# Reading a minibinder's interface with CheW, change by change

The starting design is a 64-residue minibinder that rests two helices against CheW, a bacterial chemotaxis protein.

Target sequence: MSTEEKKGLKQQQLVSFRLGVEEYGVSIMKVQEIIRMQEITKVPQMPDFIEGIINLRGNVIPIIDLRKRFGLSCAEKTIDSRIVVVSVRERIVGIIVDGVSEVLRLSEEQIEPPPPAVSTAGREYIKGVGKLEKRLLILLDIDKILSSEEHNVIESAI

Starting binder sequence: NPLTPEEDADAERMHRIIMAILAKVEDEALKRRLYKRQVRNLMSPRQARIAMKRHGYDNEEDDQ

Computed backbone of the complex, before any changes:
């Protein structure tokens, strides 16, 4: 089999985006749409990384700030900031990102498992590291960005 | 007014992202409606109009 055929059989498509200076990727199968920033309605008594909710075409969607979840610096939003609307365990949430870069295709050979320190630190939402020609991509398991308890708290409040 | 080269490259980048997201949609009429909705939500109005026209998604019958 040719190298190209093998890549077609075991490639993942990802939407890449920035959080601060780091580049992250999420499976395109989890992305429903990407929208421009809009006003977010705060919900009291939620964790800091829950920015609030928005109304998207009649659906109330919680909005998560991954910079706060990952302990990154929370620079002001810019013209490039976006909300990536994703499916997390068949529930729709929005994530705030500092910019959306591109769609990428990565083969299994380009993906390394997360470092052990990441796994033992309880960061199960990091699926691995993608190696690109001149950069690295942190691969997210989007189904693990919220615990089941956090999901229940959010849905009770909205 | 036409898009600046930067605005045009940005619009084309966003178009490619939207098309990749929508590749999983098998119903072509639905895909066209979703494309129009998504470019309007992601791009400026001028970028959206130009992208829809350039890529053949400016059919008014799909607007509902």

On the binder's first helix, Ile17 and Ala20 lie against target Val103, Ile21 meets target Ile28, Val31 and Ile34, and Arg13 hydrogen-bonds to the target's backbone. The second helix follows the target strand from Gln32 to Ile35, and binder Asn41 pairs its backbone with that of target Arg36.

All structures and outcomes here are computed by a prediction model, so real binding may differ. Each candidate is made from, and compared with, the best design so far, called the parent.

## R13Y

Binder Arg13 hydrogen-bonds to the backbone of target Val100 and Ser101. What happens with tyrosine in its place?

Prediction: Predicted affinity decreases sharply, and the binder can no longer be placed reliably. Tyrosine's rigid ring and single hydroxyl probably cannot reproduce the bonds made by arginine's flexible tip.

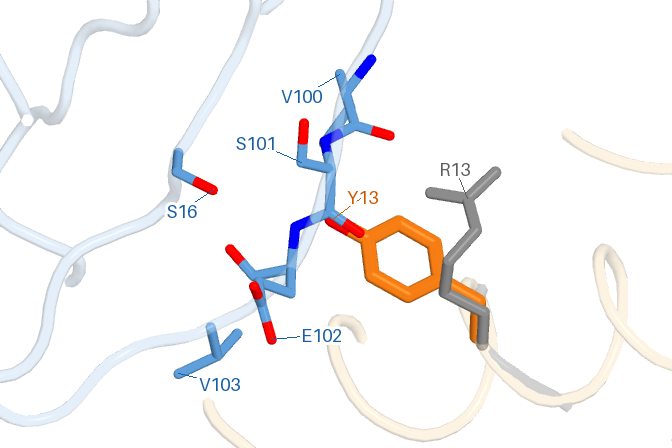
R13Y overlaid on the parent near target Val100 and Ser101, with the old side chain gray, the new one orange and target residues blue. The close-ups each come from a single predicted structure, whose polar contacts are dashed; some don't hold up in repeat predictions, and the text doesn't count them.

## R13L

Leucine is shorter than arginine and nonpolar. How does it fare where binder Arg13 bonds to target Val100 and Ser101?

Prediction: The change decreases predicted affinity. Leu13 only grazes those residues, and binder Ile17 loses contact with target Glu102, although binder Arg40 gains a backbone hydrogen bond to target Arg36. The likely cost is that leucine's side chain cannot donate hydrogen bonds.

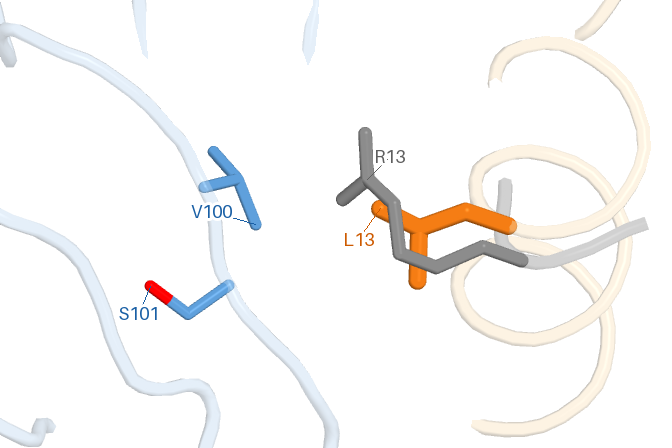
R13L beside target Val100 and Ser101.

## R37G

On the second helix, binder Arg37 forms a salt bridge with target Glu33 and lies against the similarly charged target Arg57. What if glycine removes the side chain?

Prediction: Predicted affinity is about the same, and Arg37 stays. Gly37 makes no lasting target contact, while binder Arg40 gains a backbone hydrogen bond to target Arg36. Losing an attraction and a repulsion together may roughly balance out.

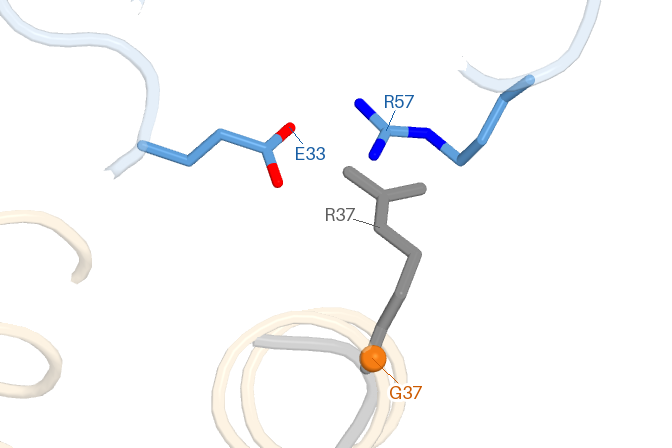
R37G with target Glu33 and Arg57.

## M43L

Binder Met43, in the loop after the second helix, just brushes target Arg36. Does swapping it for leucine matter?

Prediction: Predicted affinity increases, and this candidate becomes the parent. Leu43 makes a backbone hydrogen bond to target Arg36. Since leucine's side chain cannot form that bond, it may help by settling the loop into a suitable shape.

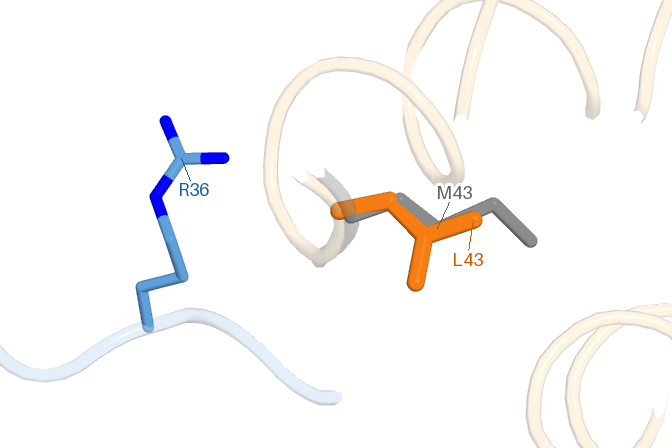
M43L next to target Arg36.

## Q38H

Gln38, on the binder's second helix, hydrogen-bonds to the backbone of target Gln32 and rests against Glu33. What does histidine do here?

Prediction: Histidine increases predicted affinity, so Q38H joins M43L in the parent. His38 keeps both contacts, while binder Arg37 loses its salt bridge with target Glu33. The contacts do not explain the gain, though a ring may hold the hydrogen-bonding group more steadily.

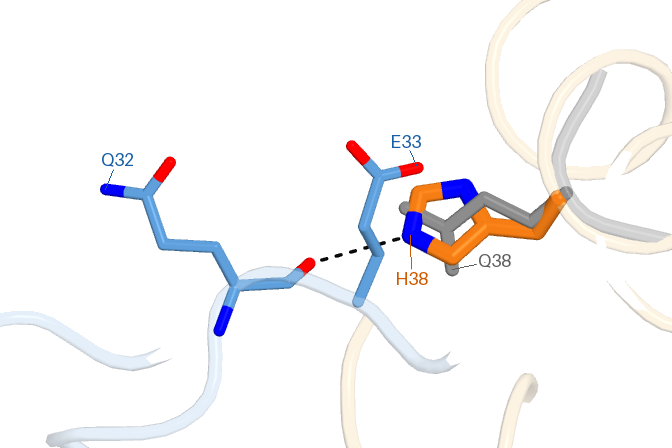
Q38H alongside target Gln32 and Glu33.

## I17T

Binder Ile17 sits against target Glu102 and Val103. Threonine branches in the same way but is smaller and polar. How does it compare?

Prediction: There is a large decrease in predicted affinity, with no dependable arrangement of the complex. Threonine probably supplies too little nonpolar surface and brings a hydroxyl that is costly to bury.

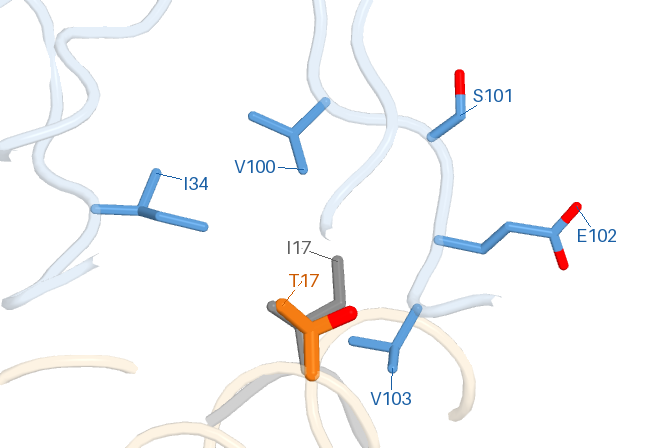
I17T among target Ile34, Val100, Glu102 and Val103.

## L43I

Binder Leu43 hydrogen-bonds through its backbone to target Arg36. What follows when it becomes its isomer, isoleucine?

Prediction: Predicted affinity decreases steeply, and the binder's position becomes uncertain. Isoleucine branches closer to the backbone than leucine or methionine, which may disfavor the shape this loop needs.

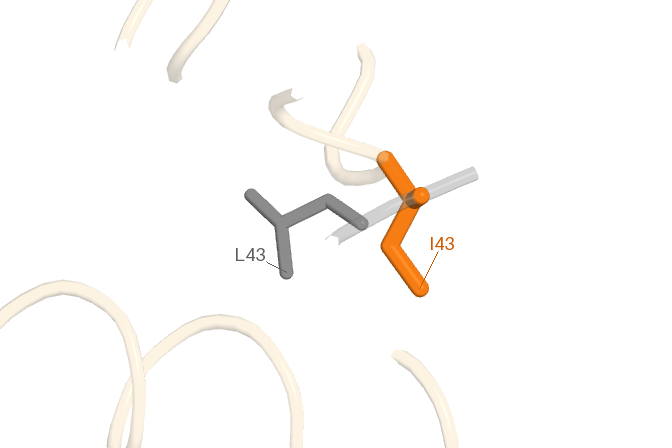
L43I overlaid on the parent, with no target residue close enough to draw.

## L42I

At the end of the second helix, binder Leu42 leans on target Ile34 and Ile35. How does the same swap to isoleucine play out here?

Prediction: Predicted affinity decreases. Ile42 keeps target Ile34 and gains a backbone hydrogen bond to target Arg82, but loses Ile35. Binder Arg40 also loses its backbone bond to target Arg36. Branching near the backbone may fit this helix end poorly.

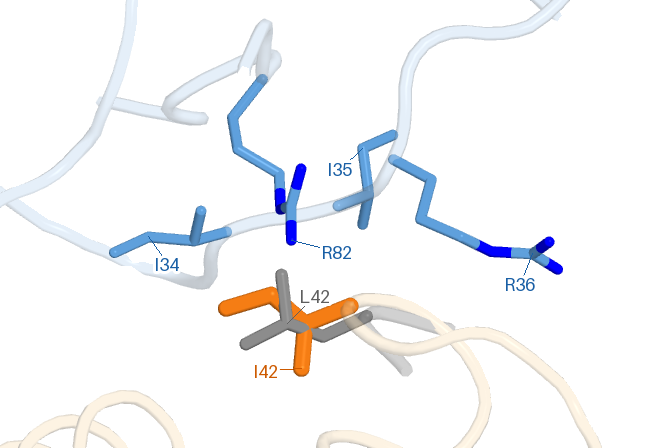
L42I with target Ile34, Ile35, Arg36 and Arg82.

## R37F

In the current parent, binder Arg37 still lies against target Arg57, positive charge beside positive charge. What if an uncharged phenylalanine takes over?

Prediction: The ring greatly decreases predicted affinity. Phe37 has only glancing contact with target Glu33 and Arg57. Because glycine is tolerated in an earlier parent, the trouble probably lies in putting a bulky nonpolar group among charged residues.

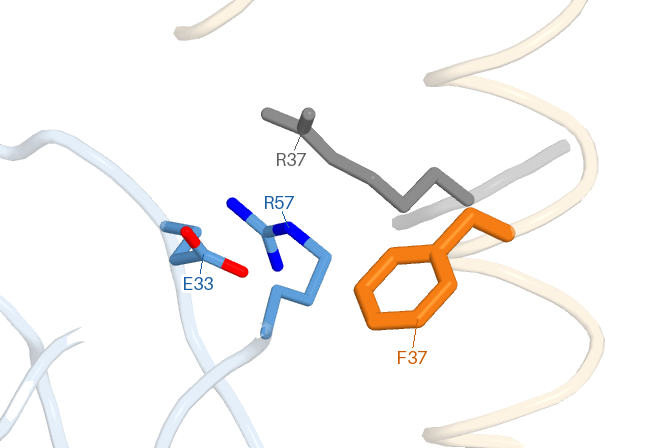
R37F near target Glu33 and Arg57.

## L42R

Binder Leu42 contacts target Ile34 and Ile35. What is the effect of a long, charged arginine there?

Prediction: Predicted affinity decreases markedly, and no convincing complex emerges. The charge would sit by nonpolar residues and near target Arg36 and Arg82, so both burial and repulsion could count against it.

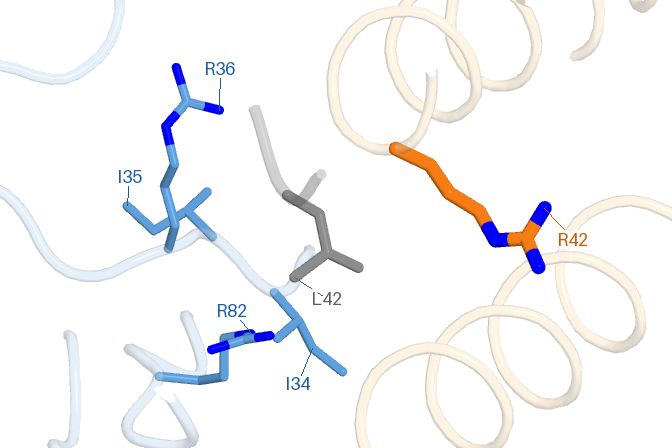
L42R overlaid on the parent, with target Ile34, Ile35, Arg36 and Arg82.

## I17R

Binder Ile17 touches both the acidic Glu102 and the nonpolar Val103 of the target. How does arginine suit that pair?

Prediction: A large decrease in predicted affinity follows, leaving the binder without a clear placement. Together with threonine, this suggests that position 17 needs nonpolar packing, whatever attraction the nearby glutamate might offer.

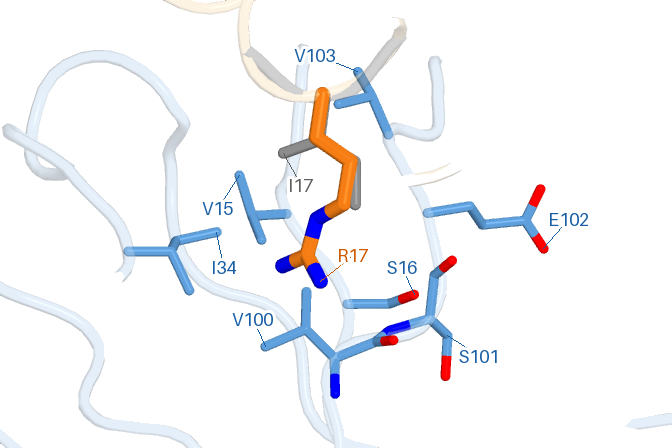
I17R overlaid on the parent amid target Val15, Ile34, Val100, Glu102 and Val103.

## L42A

Alanine trims binder Leu42, which meets target Ile34 and Ile35, to a methyl group. Which way does the design move?

Prediction: Predicted affinity increases, and L42A is carried forward with Q38H and M43L. Ala42 gives up those contacts and makes a backbone hydrogen bond to target Arg82, while binder Arg13 loses its bond to target Ser101. Ile42 also bonds to Arg82, so that alone cannot explain the gain. A small, helix-favoring residue may let the backbone approach with less strain.

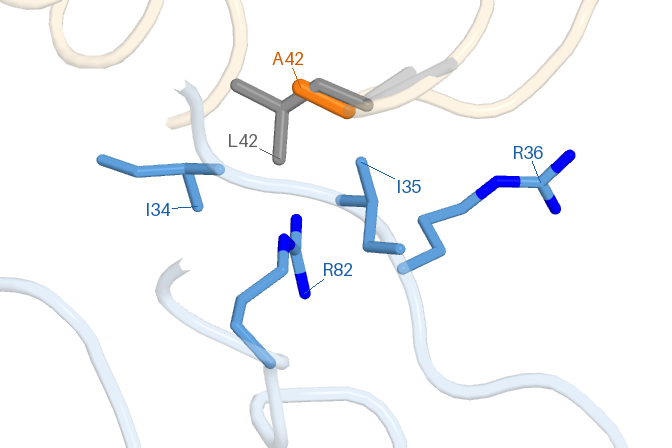
L42A beside target Ile34, Ile35, Arg36 and Arg82.

## A20R

Ala20, on the binder's first helix, touches target Val103. What comes of extending it to arginine?

Prediction: Predicted affinity hardly moves, and the parent keeps alanine. Arg20 retains the Val103 contact and hydrogen-bonds to target Gln13, but approaches the positive target Arg105. Binder Ile21 also loses contact with target Val31. These gains and costs plausibly cancel.

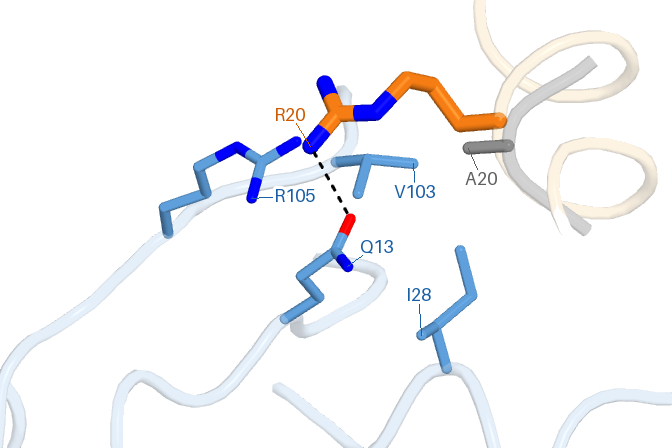
A20R with target Gln13, Ile28, Val103 and Arg105.

## D10W

Earlier in the same helix, binder Asp10 forms a salt bridge with target Arg82. How does tryptophan's broad ring compare?

Prediction: Tryptophan strongly decreases predicted affinity. Trp10 lies against target Arg82 and Val100, but that surface contact apparently cannot replace the pairing of opposite charges.

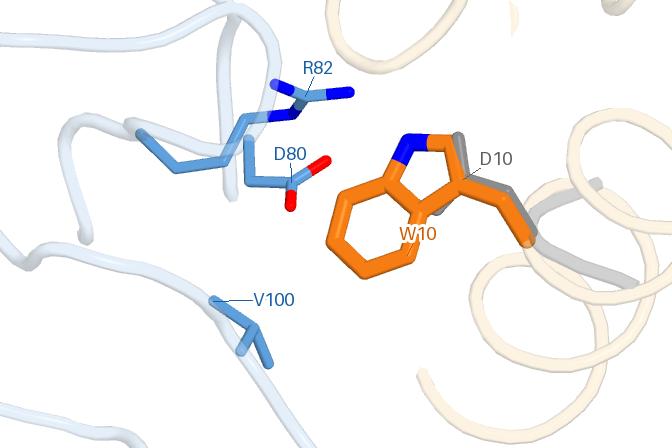
D10W near target Asp80, Arg82 and Val100.

## M14Q

Binder Met14 reaches from the first helix to target Ile34. What happens with glutamine, similar in length but polar?

Prediction: This candidate's predicted affinity decreases. Gln14 merely skims target Ile34, Arg82 and Val100. Its amide is probably a poorer partner for isoleucine than methionine's nonpolar end.

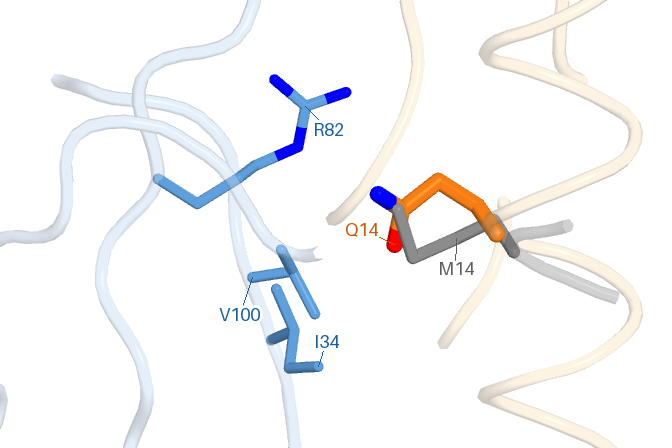
M14Q alongside target Ile34, Arg82 and Val100.

## I17L

Binder Ile17 now contacts target Val100, Glu102 and Val103. What does moving its branch point, by changing it to leucine, do?

Prediction: Predicted affinity is essentially unchanged, so Ile17 remains. Leu17 keeps those contacts and also reaches target Val15 and Ile34. The site seems to accept either nonpolar shape, and touching more residues brings no clear advantage.

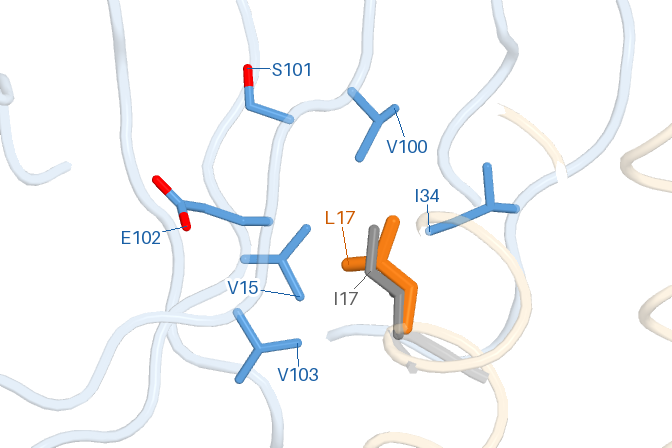
I17L among target Val15, Ile34, Val100, Glu102 and Val103.

## L43Q

Binder Leu43 bonds to target Arg36 through its backbone. How does the loop respond to glutamine, which is polar and has no branch near the backbone?

Prediction: Predicted affinity decreases greatly, and the binder finds no well-defined seat. Branching therefore cannot be the only concern at this position, and nonpolar character probably matters too.

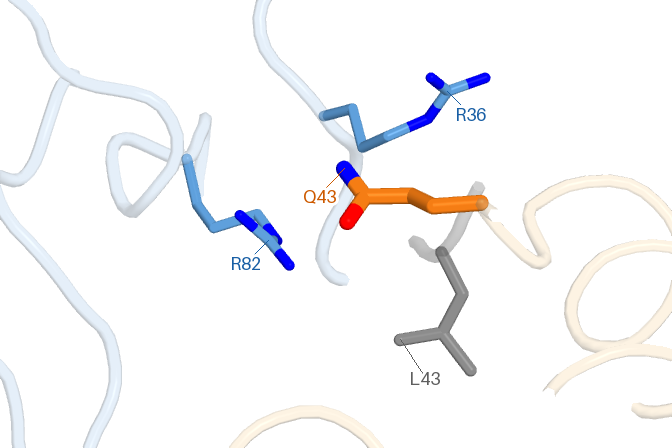
L43Q overlaid on the parent near target Arg36 and Arg82.

## L43S

Serine is small and common in loops. What if it replaces binder Leu43, whose backbone meets target Arg36?

Prediction: Here too the decrease in predicted affinity is large, with no trustworthy placement. Leucine, and less effectively methionine, may support the loop with nonpolar bulk set away from the backbone. The target contacts alone do not account for this sensitivity.

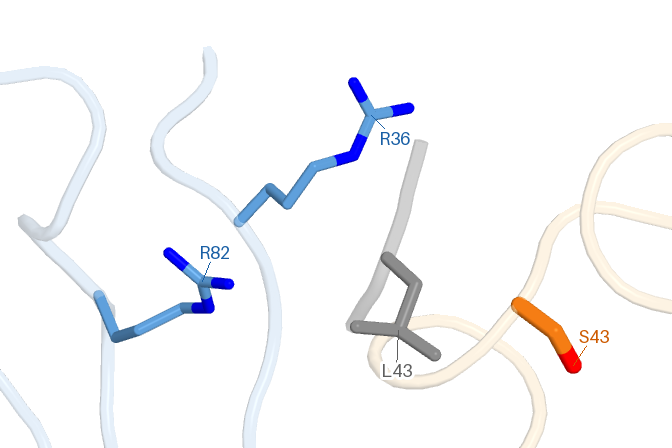
L43S overlaid on the parent beside target Arg36 and Arg82.

## A20G

Binder Ala20 rests its methyl group on target Val103. What happens when glycine takes that group away?

Prediction: Predicted affinity holds about level, and the parent is retained. Gly20 scarcely reaches target Ile28 and Val103. With arginine also making little difference, this side chain appears to contribute little.

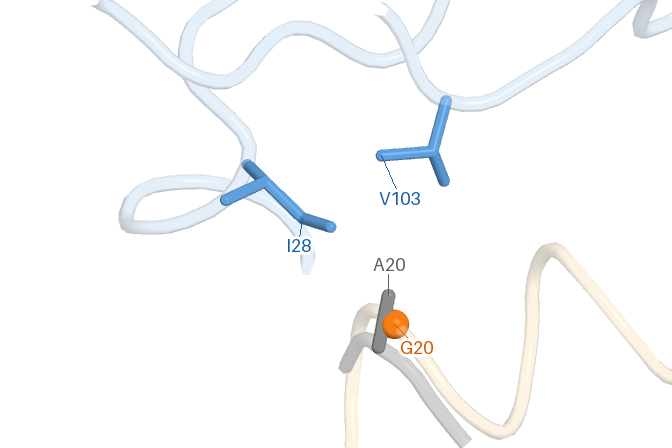
A20G with target Ile28 and Val103.

## The resulting design

The best design overall is Q38H/L42A/M43L. It shows a large increase in predicted affinity over the start, and its interface is modelled with confidence.

Final binder sequence: NPLTPEEDADAERMHRIIMAILAKVEDEALKRRLYKRHVRNALSPRQARIAMKRHGYDNEEDDQ

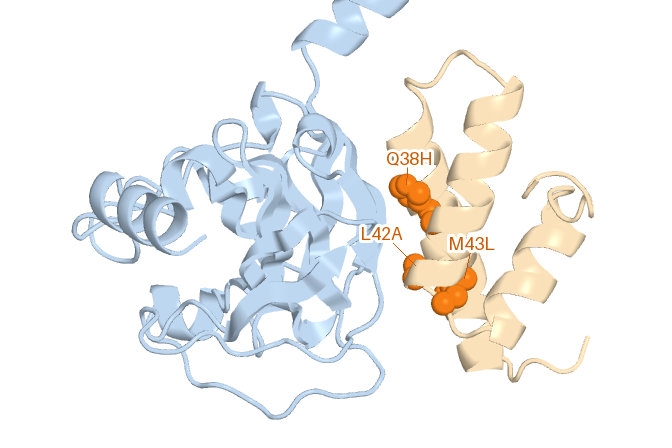
The whole complex, with CheW pale blue, the binder pale orange and the Q38H/L42A/M43L side chains as orange spheres.

## What CheW wants from a binder

Along the binder's first helix, the predictions favor nonpolar packing with polar anchors beside it. Met14, Ile17 and Ile21 cover the target surface around Ile28, Val31, Ile34, Val100 and Val103, and leucine serves about equally at 17. Binder Asp10 pairs with target Arg82, and binder Arg13 bonds to the backbone of target Val100. The polar replacements tried at 14 and 17 are disfavored, as are the aromatic or nonpolar ones at the anchors. Position 20 is tolerant.

Along the second helix and following loop, the predictions favor backbone hydrogen bonds, from binder residues 41 and 43 to target Arg36 and from 42 to target Arg82. The preferred side chains are histidine at 38 against target Glu33, a small alanine at 42 and leucine at 43. The choices predicted to weaken binding here, and so the ones to avoid, are phenylalanine at 37, isoleucine or arginine at 42, and isoleucine or a polar side chain at 43.